Designing a minibinder against an MmcQ-like protein

The target is an MmcQ-like protein from the Bacteroidota/Chlorobiota group.

Target sequence: MTLEDLRRFALSLPDTSEDMPFGPDILALRLHGKIFMLINLDVMPLRINLKCNPTRAVELRALYPQVTPGWHMNKKHWNSVTELELLPRGLVRSLICHSYNCVLSSLPMKERKSLYPVEESYTGGKSW

Starting binder sequence: PTELEYRLGISTPPERRAQFEKYLGGIERWLDEAIKNGTLTPAVAKDIINLAESVLDMLPEEFQDPIKEVIKELREIKSKL

The predicted pose of the binder on its target:
């Protein structure tokens, strides 16, 4: 996935926006003001940060060298992902959806009342 | 840097320090500009709080205190608006 592919997919999810609150080198994708994806623009290959269920995060890091802890040692819920072209088809999209859902579940009930979790559609070659 | 050096704050990897400085700097810039321009409304304060809470969620505990203080200040300001 290219930068434009990442942007377009993330912005297709309900109630999302993008901005650069940390300067020109980091693109932030937000749901109701909360970050669900950061894209580091000053590195090649691209590096993204995504929120993840802690059990799934450990599994992904064990399976894929491209997936590492967001801050090494102390973040169970955030992964850093790079070399996206080396990951299975659809996995990156499913991880973006998973992060969106993690952030949605963290919102106060008032703020999420019209939103439902999005489909995280990755089963490695099944009907997805 | 070793695990011990990291935990004690003696040696923070340059990448992590730079990321922390970008996050804190971004939050502080938004707050400072809103105060300077007289645009710190309850809605703007909430938006800055939302950003800061996302950053807090991403940072290890040892980096969290400066962000927590900004959130505390913003909540106090917001309560007076």
């Amino acid at each position: 996935m290219t930068l434009e592919d990442l942007r377009r997919f993330a912005l297709s999810l309900p109630d999302t926006s993008e901005d650069m609150p940390f300067g020109p080198d980091i693109l932030a994708l937000r749901l109701h003001g909360k970050i669900f994806m950061l894209i580091n623009l000053d590195v090649m290959p691209l590096r993204i940060n995504l929120k993840c269920n802690p059990t799934r995060a450990v599994e992904l890091r064990a399976l894929y060298p491209q997936v590492t802890p967001g801050w090494h040692m102390n973040k169970k819920h955030w992964n850093s992902v790079t070399e996206l072209e080396l990951l299975p088809r659809g996995l990156v999209r499913s991880l973006i959806c998973h992060s969106y859902n993690c952030v949605l579940s963290s919102l106060p009930m008032k703020e999420r009342k019209s939103l439902y979790p999005v489909e995280e559609s990755y089963t490695g070659g099944k009907s997805w | 840097p070793t695990e011990l050096e990291y935990r004690l704050g003696i040696s923070t990897p340059p990448e992590r320090r730079a990321q922390f400085e970008k996050y804190l700097g971004g939050i502080e810039r938004w707050l400072d500009e809103a105060i300077k321009n007289g645009t710190l409304t309850p809605a703007v304060a909430k938006d800055i709080i939302n950003l800061a809470e996302s950053v807090l969620d991403m940072l290890p505990e040892e980096f969290q205190d400066p962000i927590k203080e900004v959130i505390k200040e913003l909540r106090e300001i917001k309560s007076k608006l």

All structures and changes in binding described here are computed predictions, not measurements.

Design 1. The starting binder is the reference, meaning the best design so far. Its N50, in helix 3, rests against G33 and K34 of the target. What does the replacement N50->Q do? Prediction: It is predicted to impair binding, so the reference stands. Glutamine only grazes target H32, G33, K34 and E111. The amide is the same, but an extra methylene probably carries it past the spot where asparagine fits.

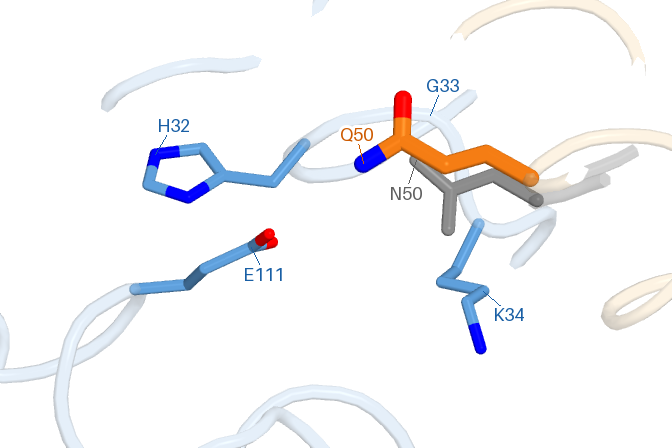
N50->Q beside target H32, G33, K34 and E111, with the old side chain in gray, the new one in orange and target residues in blue. Throughout, dashed lines are the polar contacts of just the one model drawn; the text goes by what most predictions agree on, which may be fewer bonds.

Design 2. Binder Q19, in helix 2, makes only faint contact with target N40 and W71. How does Q19->M compare with the reference? Prediction: It is expected to be a much stronger binder and becomes the new reference. Methionine packs against target H72, and the binder shifts its pose. Binder P1 and Y6 now lie against target W71, with Y6 also reaching target R47. A flexible, nonpolar side chain seems to suit this aromatic patch better than an amide, and the newly engaged N-terminal segment may supply part of the gain.

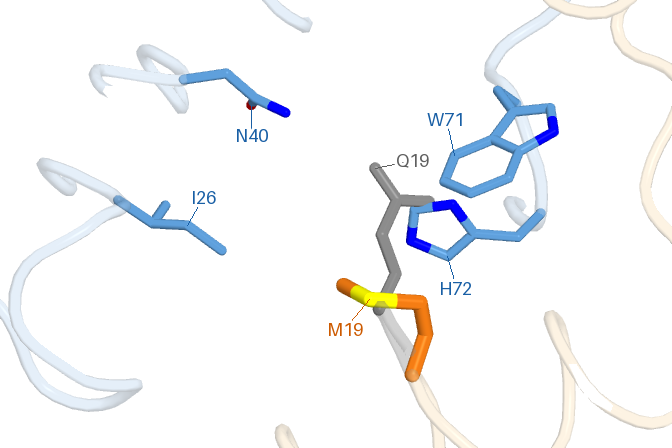
Q19->M with target I26, N40, W71 and H72.

Design 3. In helix 3, binder D57 forms a salt bridge with target K51 and hydrogen-bonds to target W78 through both side chain and backbone. What follows from D57->T? Prediction: The replacement is predicted to be deleterious and is not kept. Threonine retains only the backbone hydrogen bond. Elsewhere, binder S11 gains a hydrogen bond to the backbone of target W71, while binder R16 comes away from target H72. The likeliest cost is the carboxylate, since a neutral hydroxyl cannot balance the lysine's charge.

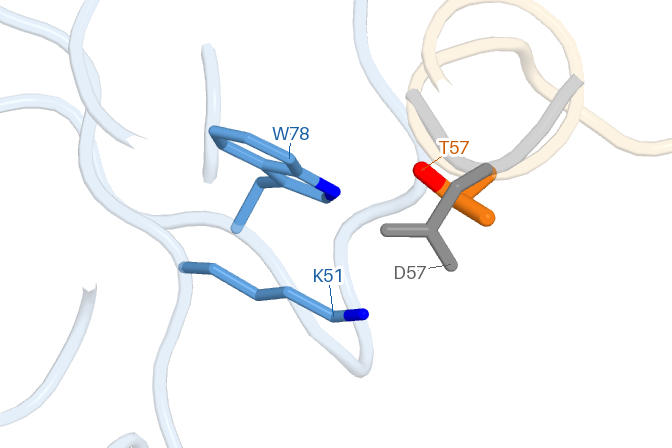
D57->T with target K51 and W78.

Design 4. Binder Y23, in helix 2, lies against target F22 and hydrogen-bonds to target H72. How does the binder fare with Y23->K? Prediction: Binding is predicted to be greatly impaired, and tyrosine stays. Lysine still touches F22 but makes no bond to H72. Binder W30 gains contact with target P21, and binder E15 loses contact with target W71. Tyrosine probably does two jobs here, covering a phenylalanine with its ring and reaching a histidine with its hydroxyl, while lysine brings a charge to a largely nonpolar site.

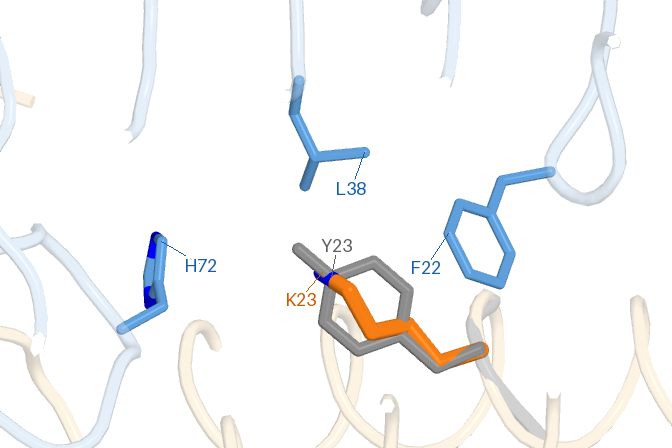
Y23->K with target F22, L38 and H72.

Design 5. The methionine at binder position 19 packs against target H72. What is the effect of M19->A? Prediction: This design is expected to bind more weakly than the reference and is set aside. Alanine still touches H72, and binder R16 gains a hydrogen bond to the backbone of target W71. However, binder P1, Y6 and R7 lose their contacts with target W71, R47 and E83, respectively. Being nonpolar is apparently not enough, and some bulk may be needed to hold the pose that engages the N-terminal segment.

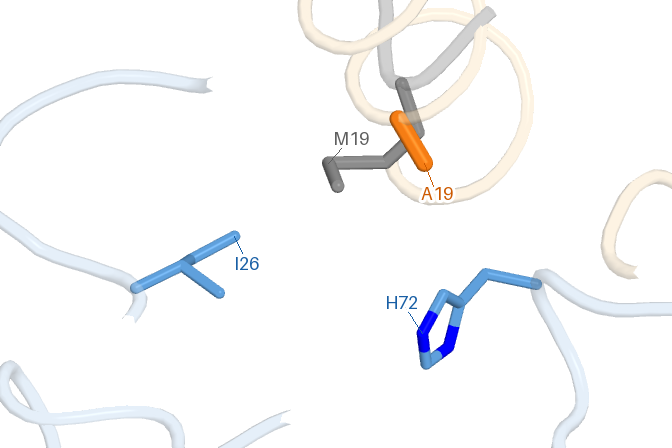
M19->A with target I26 and H72.

Design 6. Binder G9, in the loop after helix 1, makes a backbone hydrogen bond to target K75. What happens with G9->L? Prediction: The change is predicted to be strongly deleterious, so glycine remains. Leucine finds no lasting contact with the target, and the pose shifts. Binder P1 and Y6 leave target W71, and Y6 also leaves target R47. Glycine can adopt backbone angles and fit spaces that other residues cannot, and the loop may depend on one of these properties.

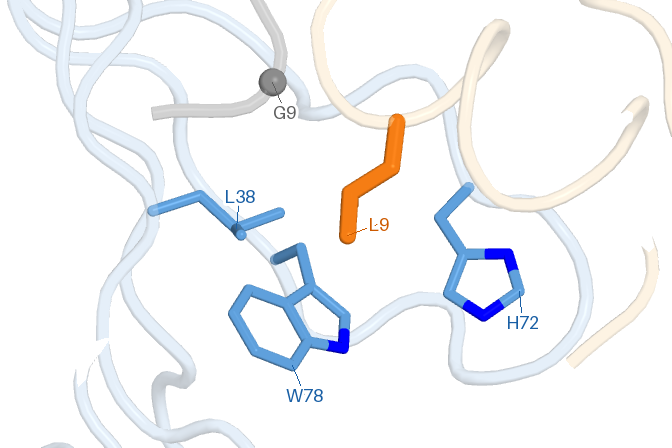
G9->L with target L38, H72 and W78, the old binder superimposed on the new pose.

Design 7. Binder L8, in helix 1, just brushes target P69. Does L8->M change anything? Prediction: It is predicted to be neutral, and the reference is unchanged. Methionine brushes P69 just as lightly. Exchanging similarly sized nonpolar side chains at the edge of the interface presumably offers little to gain or lose.

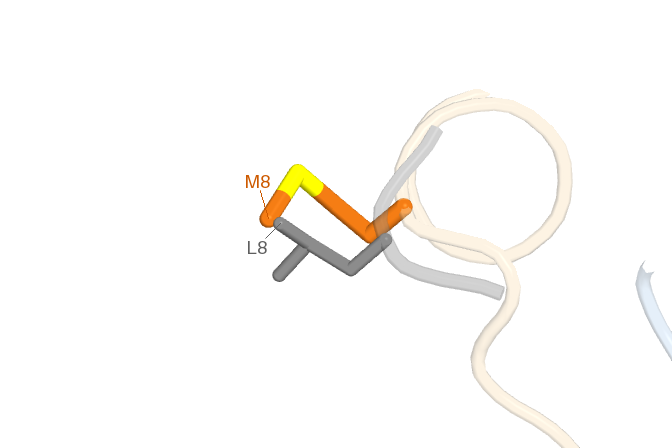
L8->M, with no target residue near enough to be drawn.

Design 8. Binder V55, in helix 3, sits against target F22. What comes of V55->N? Prediction: A far weaker binder is expected, and valine is retained. Asparagine gives up F22, instead touching target I35 and hydrogen-bonding to the backbone of target G33 and I35. Binder P1 and Y6 also lose their contacts with target W71 and R47. The new hydrogen bonds probably cannot repay the cost of taking an amide out of water and losing nonpolar contact with the phenylalanine.

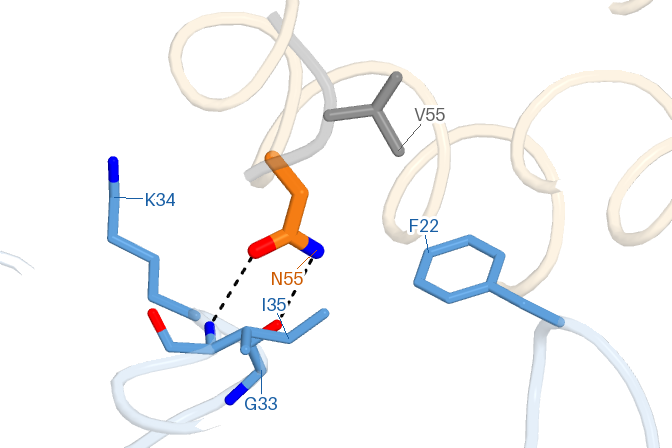
V55->N with target F22, G33, K34 and I35.

Design 9. The reference still has G9, whose backbone hydrogen-bonds to target K75. How does G9->Q fare? Prediction: It is predicted to impair binding, though less severely than leucine, and is discarded. Glutamine holds no steady contact with the target, and binder P1 and Y6 again part from target W71 and R47. Since a polar and a nonpolar side chain both do harm, the loop seems to need glycine's small size or backbone freedom.

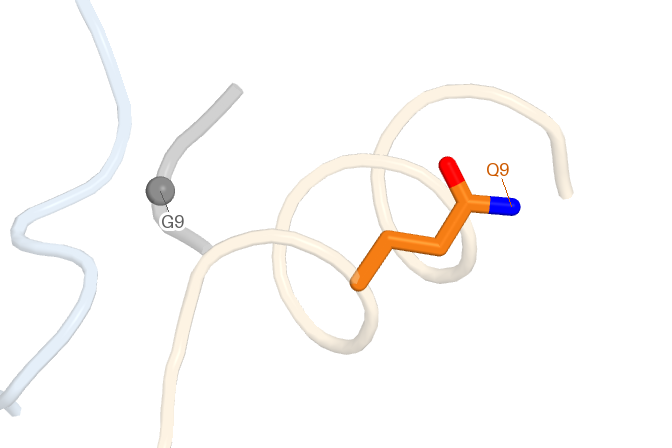
G9->Q, with the old binder superimposed on the new pose and no target residue near enough to be drawn.

Design 10. Binder K22, in helix 2, lies against target F22 and I26 and forms a salt bridge with target D25. What does K22->Y do? Prediction: Binding is predicted to stay about the same, so lysine is kept. Tyrosine preserves both packing contacts and trades the salt bridge for a hydrogen bond to the backbone of target F22. Binder D57 also loses its side-chain bond to target W78. Gains and losses may cancel, or covering the nonpolar surface may matter more here than charge.

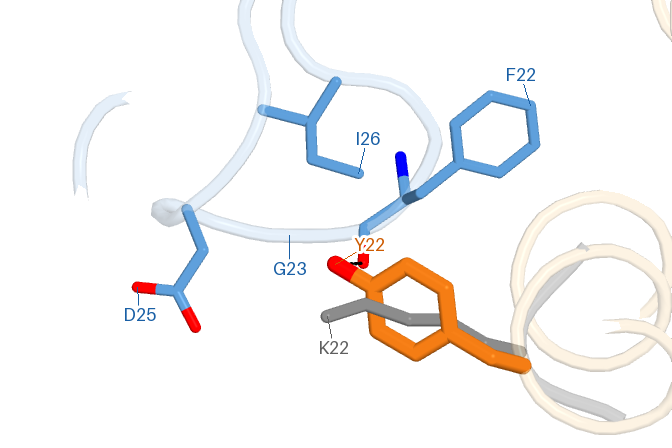
K22->Y with target F22, G23, D25 and I26.

Design 11. Binder R17, in helix 2, has no persistent contact with the target. What is the result of R17->M? Prediction: The replacement is predicted to be deleterious and is dropped. Methionine does not engage the target either. Binder Y23 gains contact with target L38, while binder P1 and Y6 lose theirs with target W71 and R47. Contacts at position 17 do not explain the outcome, though arginine might help support the binder's own shape.

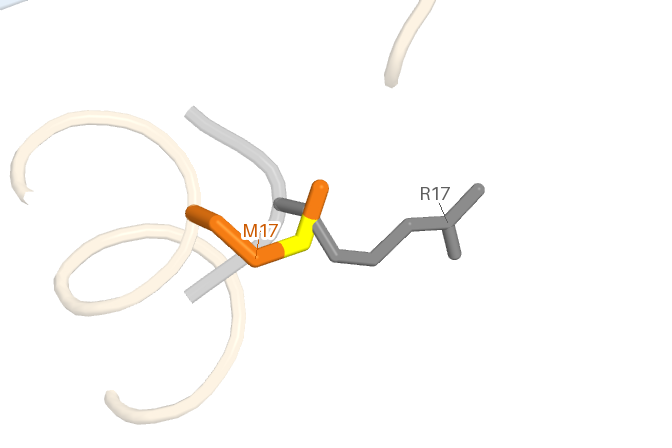
R17->M, with no target residue near enough to be drawn.

Design 12. Binder W30, in helix 2, makes only glancing contact with the target's R30. How does W30->R compare with the reference? Prediction: It is predicted to improve binding and joins M19 in the new reference. The arginine forms a salt bridge with target D19 and packs against target P21, although it also lies near the like charge of target R30. Elsewhere, binder Y6 reaches target T82, binder K22 hydrogen-bonds to the backbone of target F22, and the backbone of binder D47 bonds to target R30. Binder D57 loses its side-chain bond to target W78. Pairing with the aspartate probably outweighs the nearby repulsion.

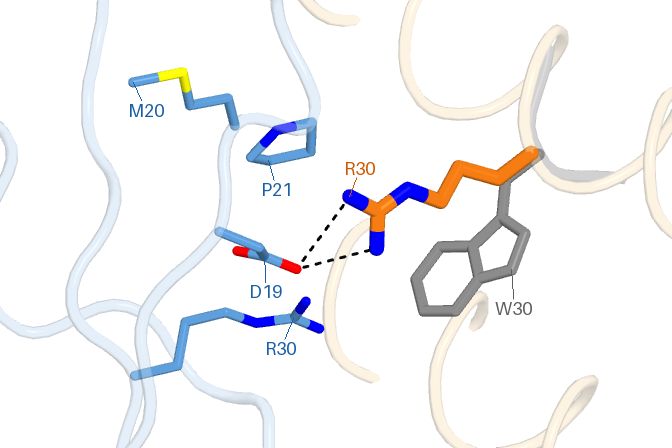
Binder W30->R with target D19, M20, P21 and R30.

Design 13. P1, at the binder's N-terminus, rests on target W71. What follows from P1->M? Prediction: No appreciable change in binding is expected, and proline stays. Methionine rests on W71 too. Binder R7 gains a hydrogen bond to the backbone of target P65 and stops packing against target E83. The tryptophan's broad ring appears to accept either nonpolar partner.

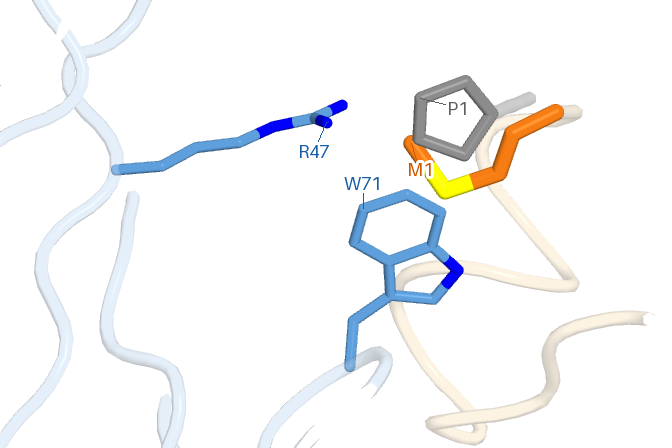
P1->M with target R47 and W71.

Design 14. The binder's R30 pairs with target D19, touches target P21 and sits close to target R30. What is the effect of R30->K in the binder? Prediction: The exchange is predicted to be neutral, leaving arginine in the reference. Lysine reproduces the salt bridge, the packing and the nearness of like charges. This suggests that the site calls for a positive charge on a long side chain, with no special need for arginine's guanidinium group.

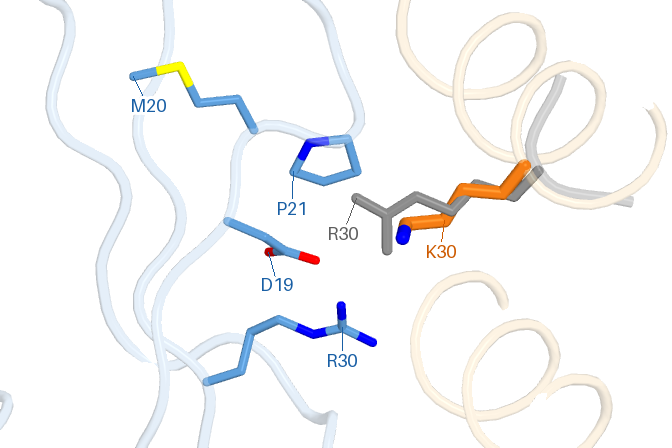
Binder R30->K with target D19, M20, P21 and R30.

Design 15. Binder M58, in helix 3, nestles among target I35, L38, M73 and W78, and its backbone hydrogen-bonds to that of target N74. How does M58->I fare? Prediction: It is expected to bind about as well as the reference and is not adopted. Isoleucine keeps all these contacts except L38. Farther away, binder E3 loses a salt bridge with target R47, and binder Y6 leaves target S80 and T82. The pocket seems to tolerate a shorter, branched side chain that is still hydrophobic.

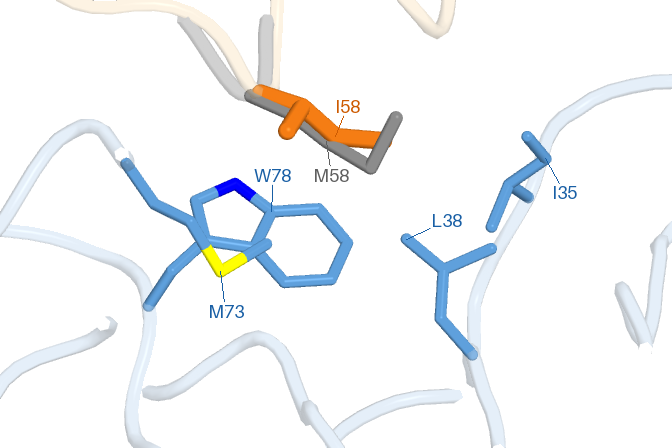
M58->I with target I35, L38, M73 and W78.

Design 16. In the current reference, binder M19 packs against both W71 and H72 of the target. What does M19->Y do? Prediction: It is predicted to leave binding essentially unchanged, so methionine stays. Tyrosine covers the same residues, while binder Y6 and R7 stop packing against target T82 and E83, respectively. Taken with glutamine and alanine, this suggests that the position benefits from a sizeable, mostly nonpolar side chain, aromatic or not.

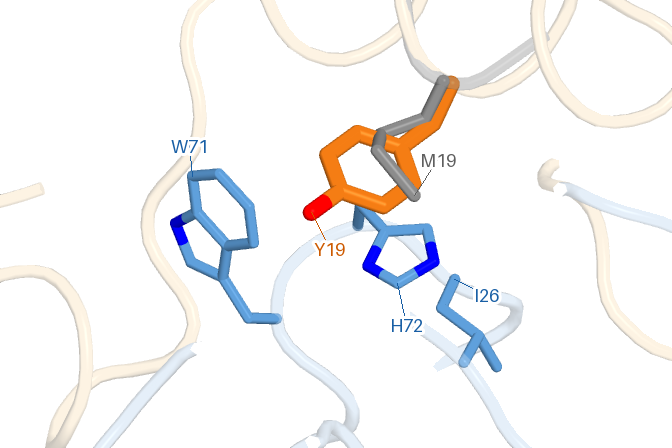
M19->Y with target I26, W71 and H72.

The best design overall is design 12, carrying Q19->M/W30->R. It is predicted to bind far better than the starting binder, and its interface is modelled with confidence.

Final binder sequence: PTELEYRLGISTPPERRAMFEKYLGGIERRLDEAIKNGTLTPAVAKDIINLAESVLDMLPEEFQDPIKEVIKELREIKSKL

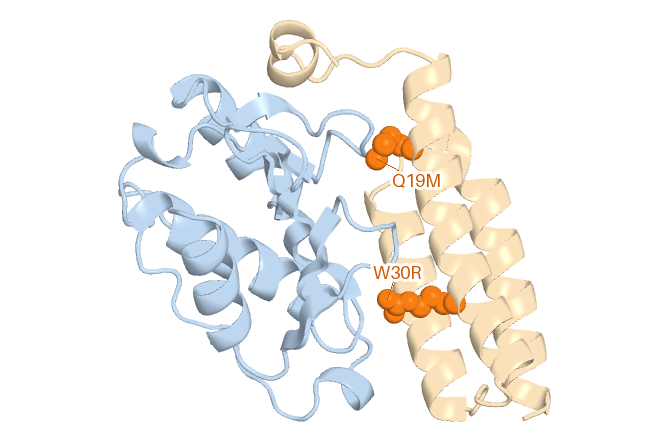
The final complex, with the target in pale blue, the binder in pale orange and the side chains that differ from the start as orange spheres.

The predictions favor a binder that covers this target's aromatic and hydrophobic patches. At target W71 and H72, they favor a large, mostly nonpolar residue at binder position 19, either methionine or tyrosine. At target F22, they favor tyrosine at binder position 23, which also bonds to target H72, and valine at 55. The pocket around target I35, M73 and W78 accepts methionine or isoleucine at binder position 58.

Around these patches, the favored polar residues are arginine or lysine at binder position 30 for target D19, aspartate at 57 for target K51, and asparagine at 50 against target G33 and K34. Glycine is preferred at binder position 9, and arginine at 17 for reasons the contacts leave unclear. Binder positions 1, 8 and 22 tolerate the alternatives tried.

The changes predicted to cost most are lysine at binder position 23, asparagine at 55 and leucine at 9. Shrinking position 19, lengthening 50 and removing the charge at 57 are also disfavored. Several designs with weaker predicted binding lose the contacts of binder P1 and Y6 with target W71 and R47, so these appear worth preserving, even when a replacement lies far from them.